# Side-chain swaps in an antibody against a DinB-like protein

The target is a DinB-like domain-containing protein from Bacillales.

Target sequence (residues unprefixed): MSHTKIDIRHYLAIYEQLKQAIEGLTEDELRWKEAPEKWSVTEVLSHLADHNLVVSFRIREILSGSTARLPGFSQDAWVSNTKANEGSVAEILRVYQALLSYNSELFGRLSEDDWQKSGVQVNGKTVRLADVVQAFIDHVQLHLAQIDRIKQALAEDK

Starting antibody Fv (heavy chain H:, light chain L:, each numbered sequentially): VH: QVQLVQSGAEVKKPGASVKVSCKASGYTYTNDYFHWVRQAPGQGLEWMGRINVDFGVAKYAPRLQDRVTMTRDTSTSTVYMELSSLRSEDTAVYYCARGRYILLAYWGQGTTVTVSS VL: DVVMTQSPLSLPVTLGQPASISCKSSQSLENPDGDVWLNWFQQRPGQSPRRLIYEVEYRASGVPDRFSGSGSGTDFTLKISRVEAEDVGVYYCMQSTYSPLTFGQGTRLEIK

Every structure and outcome here comes from computation, not from measurement.

## 1. L:N31D

L:Asn31 has no stable contact with the target. Where does L:N31D stand relative to its parent, the starting design?

Prediction: Behind it, so the parent stays. The mutant cannot be placed reliably on the target, leaving the cause unclear.

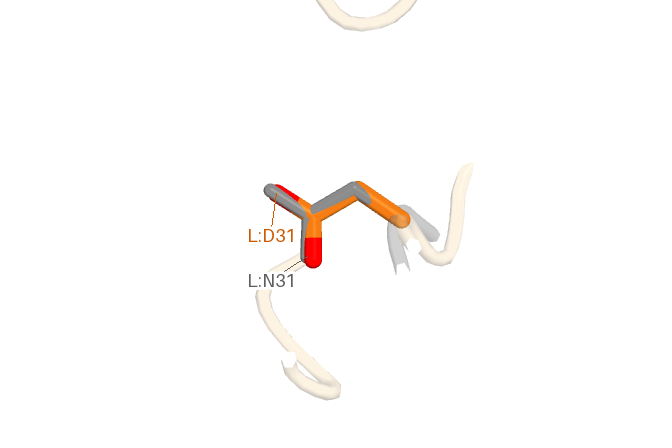
L:N31D, with the old side chain gray and the new one orange; target residues, blue elsewhere, are too distant to appear. Here and below, any dashes link polar atoms that lie close in one sampled model; only those that persist from model to model count as bonds in the text.

## 2. H:Y29N/H:F55Y/H:Y101N/L:D33H

H:Tyr29 has no regular partner, H:Phe55 lies against Asp7, Arg9 and His10, and H:Tyr101 meets Asp138 and Leu142. L:Asp33 contacts His51 and Phe73 and pairs with Arg58. Do these four swaps affect binding?

Prediction: Yes, they greatly weaken modelled binding. No reliable pose emerges, and no single swap can be blamed.

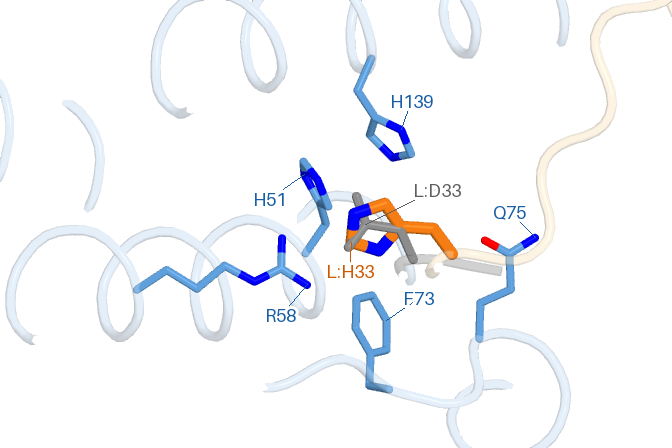
L:D33H with target His51, Arg58, Phe73, Gln75 and His139.

## 3. L:E30D/L:P32D

L:Glu30 makes no lasting contact, while L:Pro32 touches Gln121 and Val122 and shares a backbone hydrogen bond with Phe73. Where does this mutant land?

Prediction: Above the parent, which it replaces. The binder shifts, bringing L:Asp32 against Gln75 while L:Asp30 stays unengaged. These contacts do not clearly explain the gain.

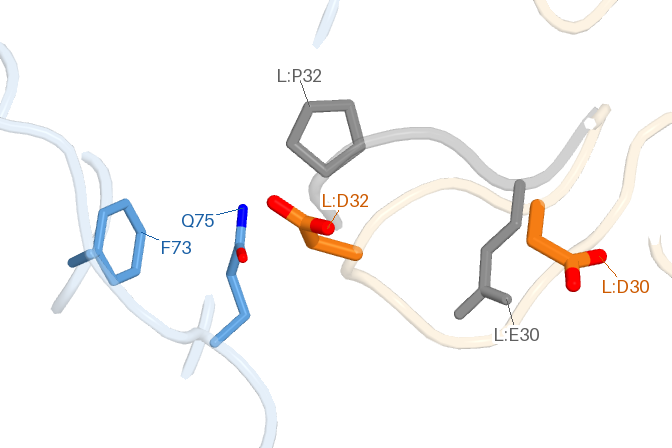
L:E30D/L:P32D with target Phe73 and Gln75, the old binder overlaid on the new pose.

## 4. L:N31D

In this parent, L:Asn31 grazes Leu142. What is the expected outcome of L:N31D now?

Prediction: Probably diminished binding. The aspartate finds no stable partner. Burying or crowding an extra charge in this acidic loop may be costly.

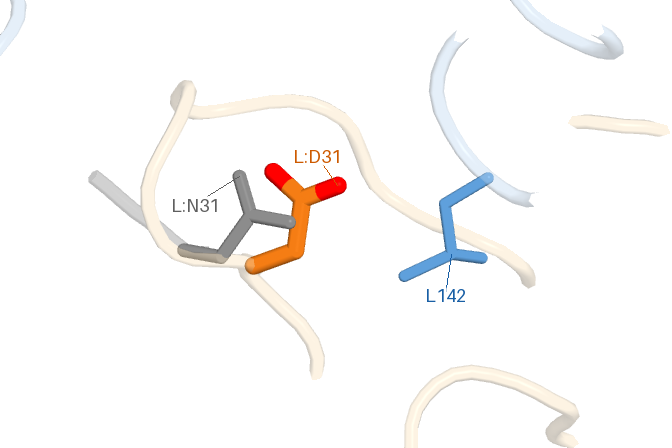
L:N31D beside target Leu142.

## 5. H:V57S

H:Val57 rests against Asp7. Should we expect serine to boost binding?

Prediction: Yes, a boost is likely, and the swap is kept. H:Ser57 hydrogen-bonds to Asp7 and His10. A small hydroxyl group plausibly suits this polar patch better than valine's methyl groups.

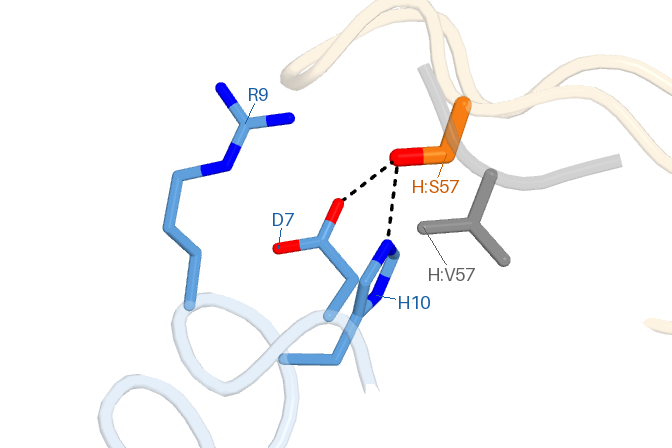
H:V57S with target Asp7, Arg9 and His10.

## 6. H:R100T

H:Arg100 lies along Leu144 and Ala145 and forms a salt bridge with Asp148. Does threonine reduce affinity?

Prediction: Yes, computed affinity decreases. H:Thr100 touches only Ala145, probably because it lacks both the reach and the charge to engage Asp148.

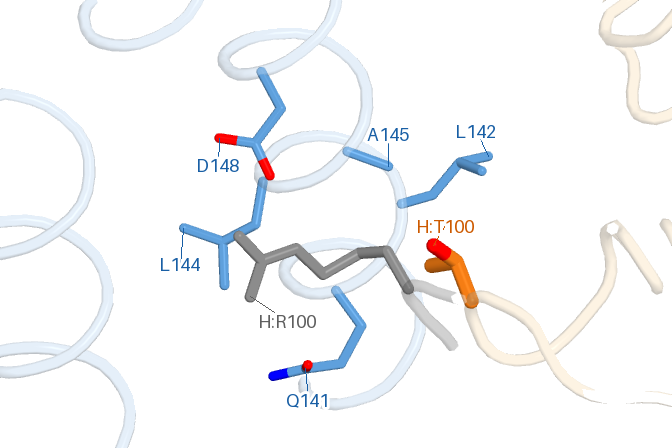
H:R100T with target Leu144, Ala145 and Asp148.

## 7. H:N52Y/H:R100F

H:Asn52 touches His10, and H:Arg100 pairs with Asp148. Where does a mutant with aromatic rings at both positions stand?

Prediction: Behind the parent. In a shifted pose, H:Tyr52 adds a hydrogen bond to Gln17, and H:Phe100 meets Ala145 and Asp148. The missing positive charge may contribute, though neither swap is tested alone.

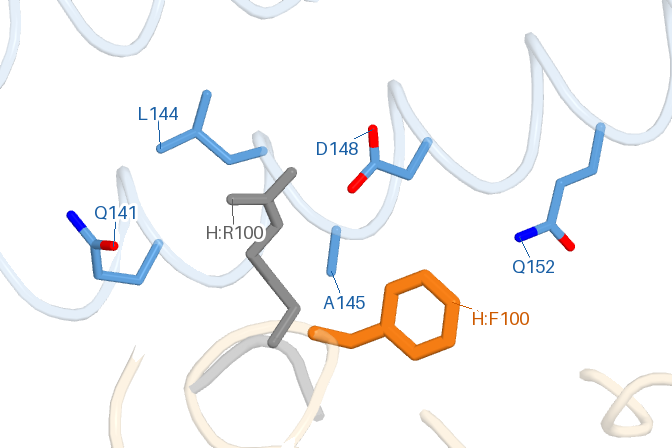
H:R100F with target Ala145, Asp148 and Gln152.

## 8. H:N31T/L:D32T

H:Asn31 hydrogen-bonds to Gln17 and Gln141, while L:Asp32 currently has no consistent partner. Do two threonines change binding at all?

Prediction: Yes, they sharply weaken modelled binding. H:Thr31 only brushes Gln17, and L:Thr32 skims Phe73, Gln121 and Asn123. Losing the asparagine's hydrogen bonds could matter, but so could the light-chain swap.

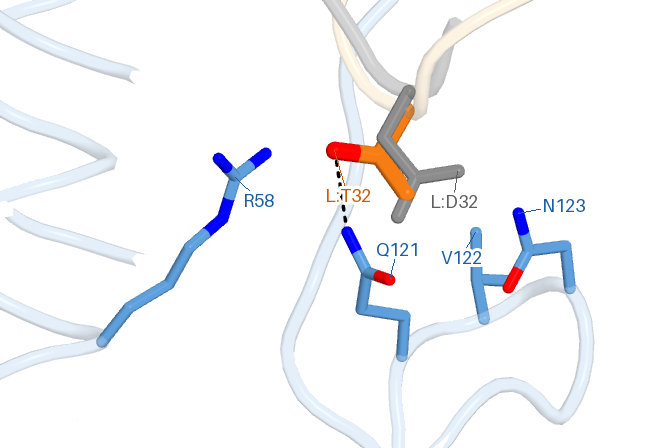
L:D32T with target Arg58, Gln121, Val122 and Asn123.

## 9. H:S57G/L:Y58E

H:Ser57 hydrogen-bonds to Asp7 and His10, and L:Tyr58 leans on Lys38 and Arg149. Where does this mutant land?

Prediction: Far below the parent. L:Glu58 forms salt bridges with both basic residues, but H:Gly57 loses contact. The new charge pairs apparently cannot offset losing the serine hydroxyl, the tyrosine ring, or both.

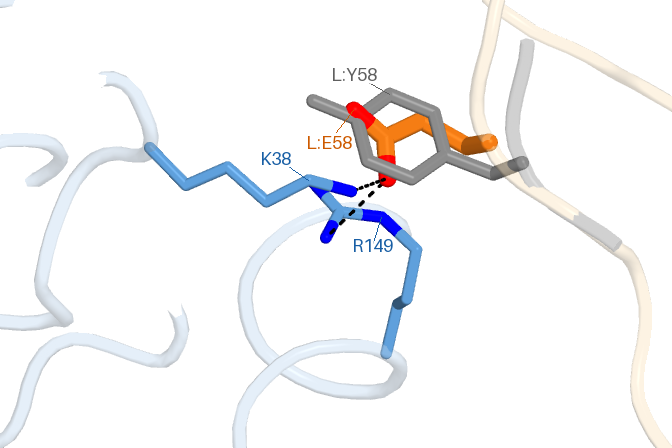
L:Y58E with target Lys38 and Arg149.

## 10. H:R100K

H:Arg100 still spans Leu144, Ala145 and Asp148. What is the expected outcome with lysine?

Prediction: Probably unchanged binding, so the parent stays. Like threonine, lysine contacts only Ala145, yet it is tolerated. This suggests that positive charge near Asp148 helps even without a direct salt bridge.

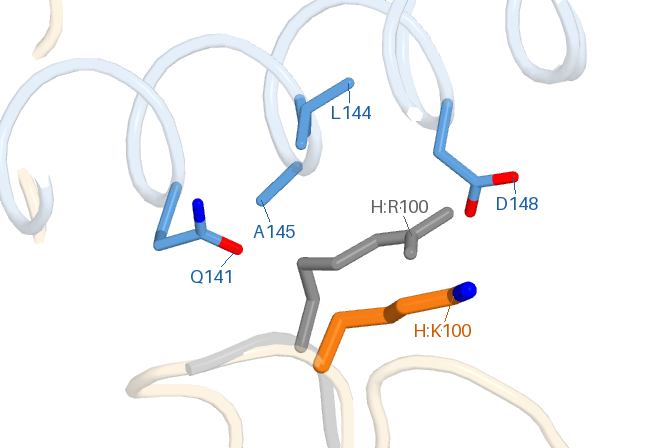
H:R100K with target Gln141, Leu144, Ala145 and Asp148.

## 11. H:I102L

H:Ile102 sits against Leu142. Does leucine reduce affinity?

Prediction: No, computed affinity increases, and this becomes the parent. H:Leu102 meets Asp138 and Gln141, while H:Arg50 gains a salt bridge to Asp138. Moving the side chain's branch point may improve the fit against this helix.

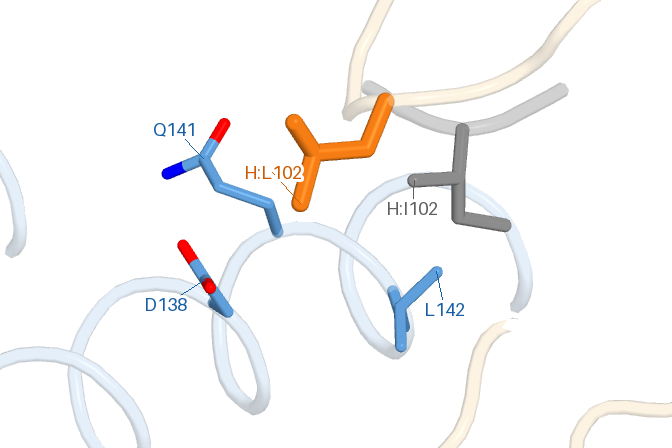
H:I102L with target Asp138, Gln141 and Leu142.

## 12. L:N31D/L:G34S/L:Y98E/L:L101Y

The L:Gly34 backbone hydrogen-bonds to Gln75, L:Tyr98 grazes Asn123, and L:Asn31 and L:Leu101 lack stable target contacts. Should we expect these swaps to boost binding?

Prediction: Yes, a boost is likely, and all four carry forward. L:Glu98 forms a salt bridge with Lys125, L:Ser34 brushes Gln75, and the other two remain unengaged. The charge pair is a plausible contributor, though not isolated. L:N31D, unfavorable twice alone, may simply be carried along.

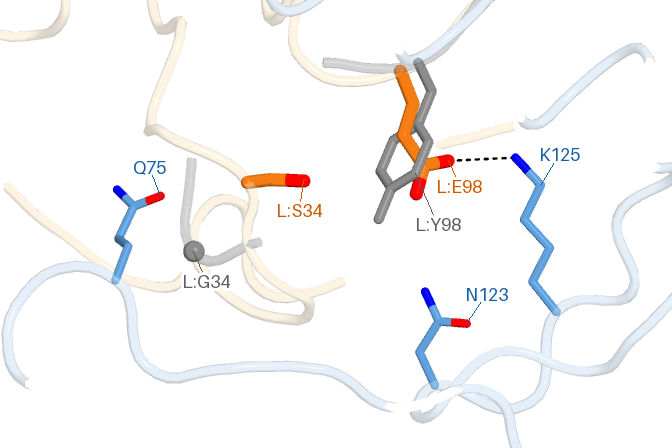
L:G34S/L:Y98E with target Gln75, Asn123 and Lys125.

## 13. H:S57K/L:D33T/L:W37L/L:E55Q

H:Ser57 touches Asp7, and L:Trp37 covers Leu142 and His143. L:Asp33 and L:Glu55 form salt bridges with Arg58 and Arg149, respectively. Where does this mutant stand?

Prediction: Far behind the parent, with no dependable pose. Removing two charge pairs and a large ring may be too much at once, but the individual costs are unknown.

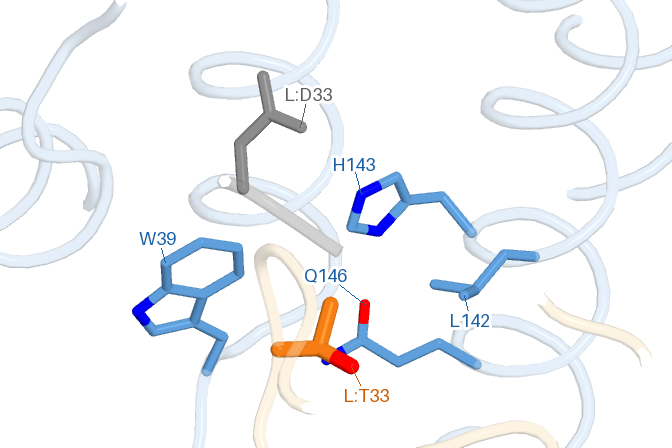
L:D33T with target Trp39, Leu142, His143 and Gln146, the old binder overlaid on the new pose.

## 14. H:Y101L

H:Tyr101 now lies across Gln141, Leu144 and Ala145. Does leucine make any difference to binding?

Prediction: Yes, it greatly weakens modelled binding. Leucine touches the same three residues, but H:Tyr33 and H:Leu102 lose contact with Gln141. The broad tyrosine ring may support the surrounding interface in a way that hydrophobicity alone cannot.

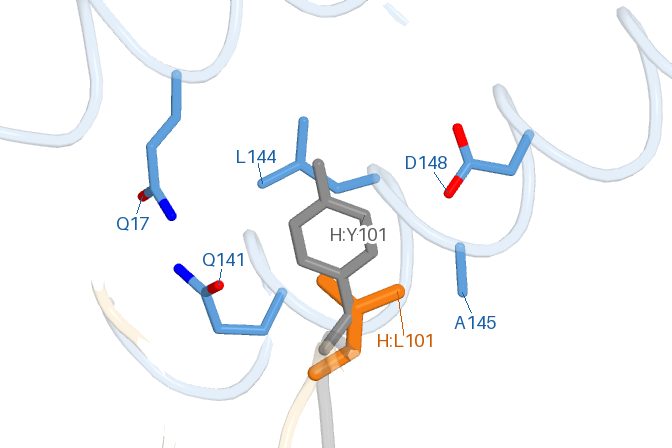
H:Y101L with target Gln141, Leu144 and Ala145.

## 15. H:Y101D

The parent retains H:Tyr101 against Gln141, Leu144 and Ala145. Where does the aspartate mutant land?

Prediction: Far below the parent. The binder shifts, and H:Asp101 scarcely reaches Gln141. A short, charged side chain seems poorly suited to covering nonpolar Leu144 and Ala145.

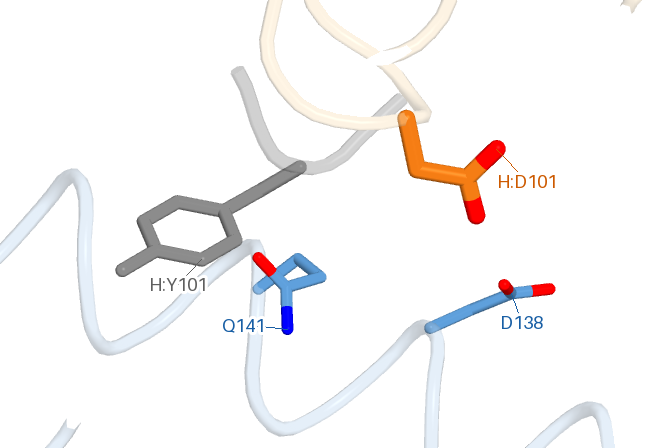
H:Y101D with target Asp138 and Gln141, the old binder overlaid on the new pose.

## 16. H:A105E/L:S96M

H:Ala105 makes no lasting target contact, and L:Ser96 just brushes Leu142. What is the expected outcome of swapping both?

Prediction: Probably improved binding, and both swaps are kept. Neither position gains a contact, although L:Glu55 now nestles against Arg149. The benefit may be indirect, and its source is unclear.

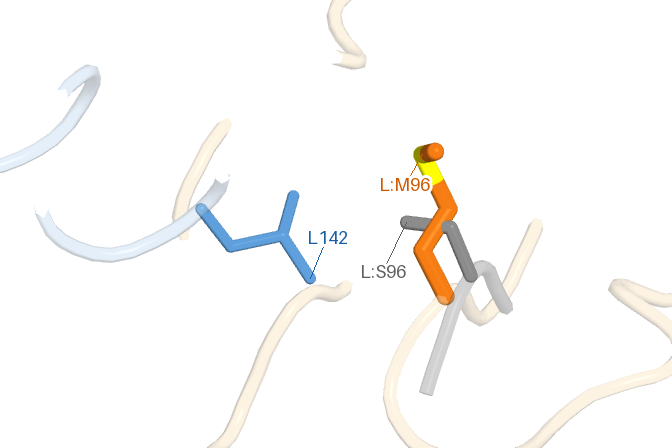
L:S96M beside target Leu142.

## 17. H:F55N/H:Y101Q

H:Phe55 covers Asp7, Arg9 and His10, while H:Tyr101 covers Gln141, Leu144 and Ala145. Does replacing both rings with amides reduce affinity?

Prediction: Yes, computed affinity falls steeply. H:Asn55 retains only His10, while H:Gln101 keeps all three neighbors. As with leucine, reaching those neighbors may not substitute for a ring, though either swap could drive the decline.

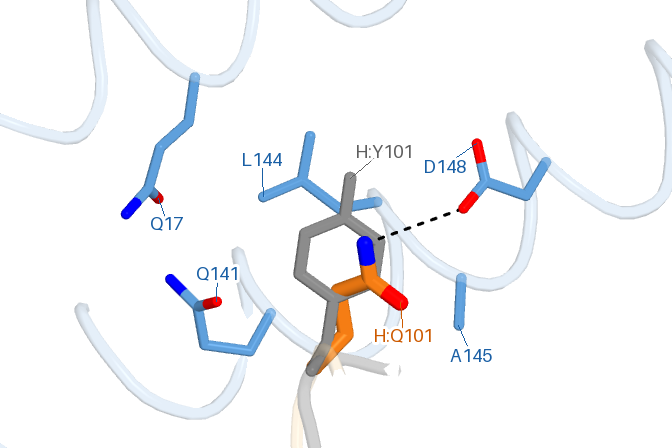
H:Y101Q with target Gln141, Leu144 and Ala145.

## What the predictions favor

The best design is mutant 16, with a confidently modelled interface and far better predicted binding than the start. It carries H:V57S/H:I102L/H:A105E and L:E30D/L:N31D/L:P32D/L:G34S/L:S96M/L:Y98E/L:L101Y.

Final sequence: VH: QVQLVQSGAEVKKPGASVKVSCKASGYTYTNDYFHWVRQAPGQGLEWMGRINVDFGSAKYAPRLQDRVTMTRDTSTSTVYMELSSLRSEDTAVYYCARGRYLLLEYWGQGTTVTVSS VL: DVVMTQSPLSLPVTLGQPASISCKSSQSLDDDDSDVWLNWFQQRPGQSPRRLIYEVEYRASGVPDRFSGSGSGTDFTLKISRVEAEDVGVYYCMQMTESPYTFGQGTRLEIK

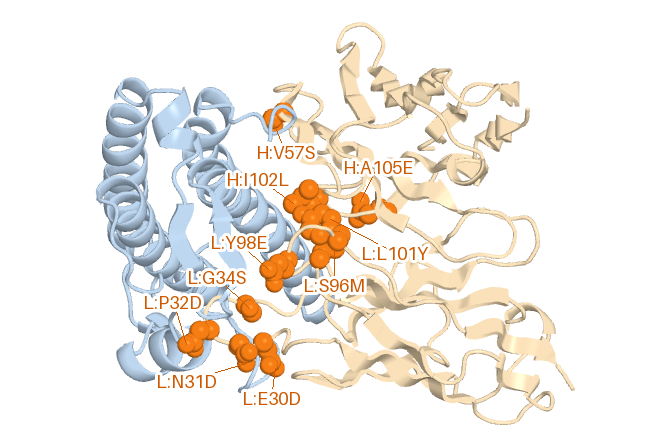
The final complex, with the target pale blue, the binder pale orange and side chains that differ from the start as orange spheres.

The clearest preferences lie along the target helix spanning Asp138 to Arg149. Here, single swaps favor tyrosine at H:101, leucine over isoleucine at H:102, and a long, positive side chain at H:100 near Asp148. Beside Asp7 and His10, they favor small, polar serine over valine at H:57.

Grouped swaps give less certain support for aromatic H:Phe55, L:Trp37 and L:Tyr58, and for acids facing the target's basic residues: L:Asp33 with Arg58, L:Glu55 with Arg149, and L:Glu98 with Lys125. The final model also keeps H:Asn31 hydrogen-bonded to Gln17 and H:Arg50 paired with Asp138.

The predictions discourage removing the ring at H:101, neutralizing H:100, or stripping several established contacts together. A new salt bridge does not by itself ensure better predicted binding, especially when it comes with the loss of a ring or of hydrogen bonds.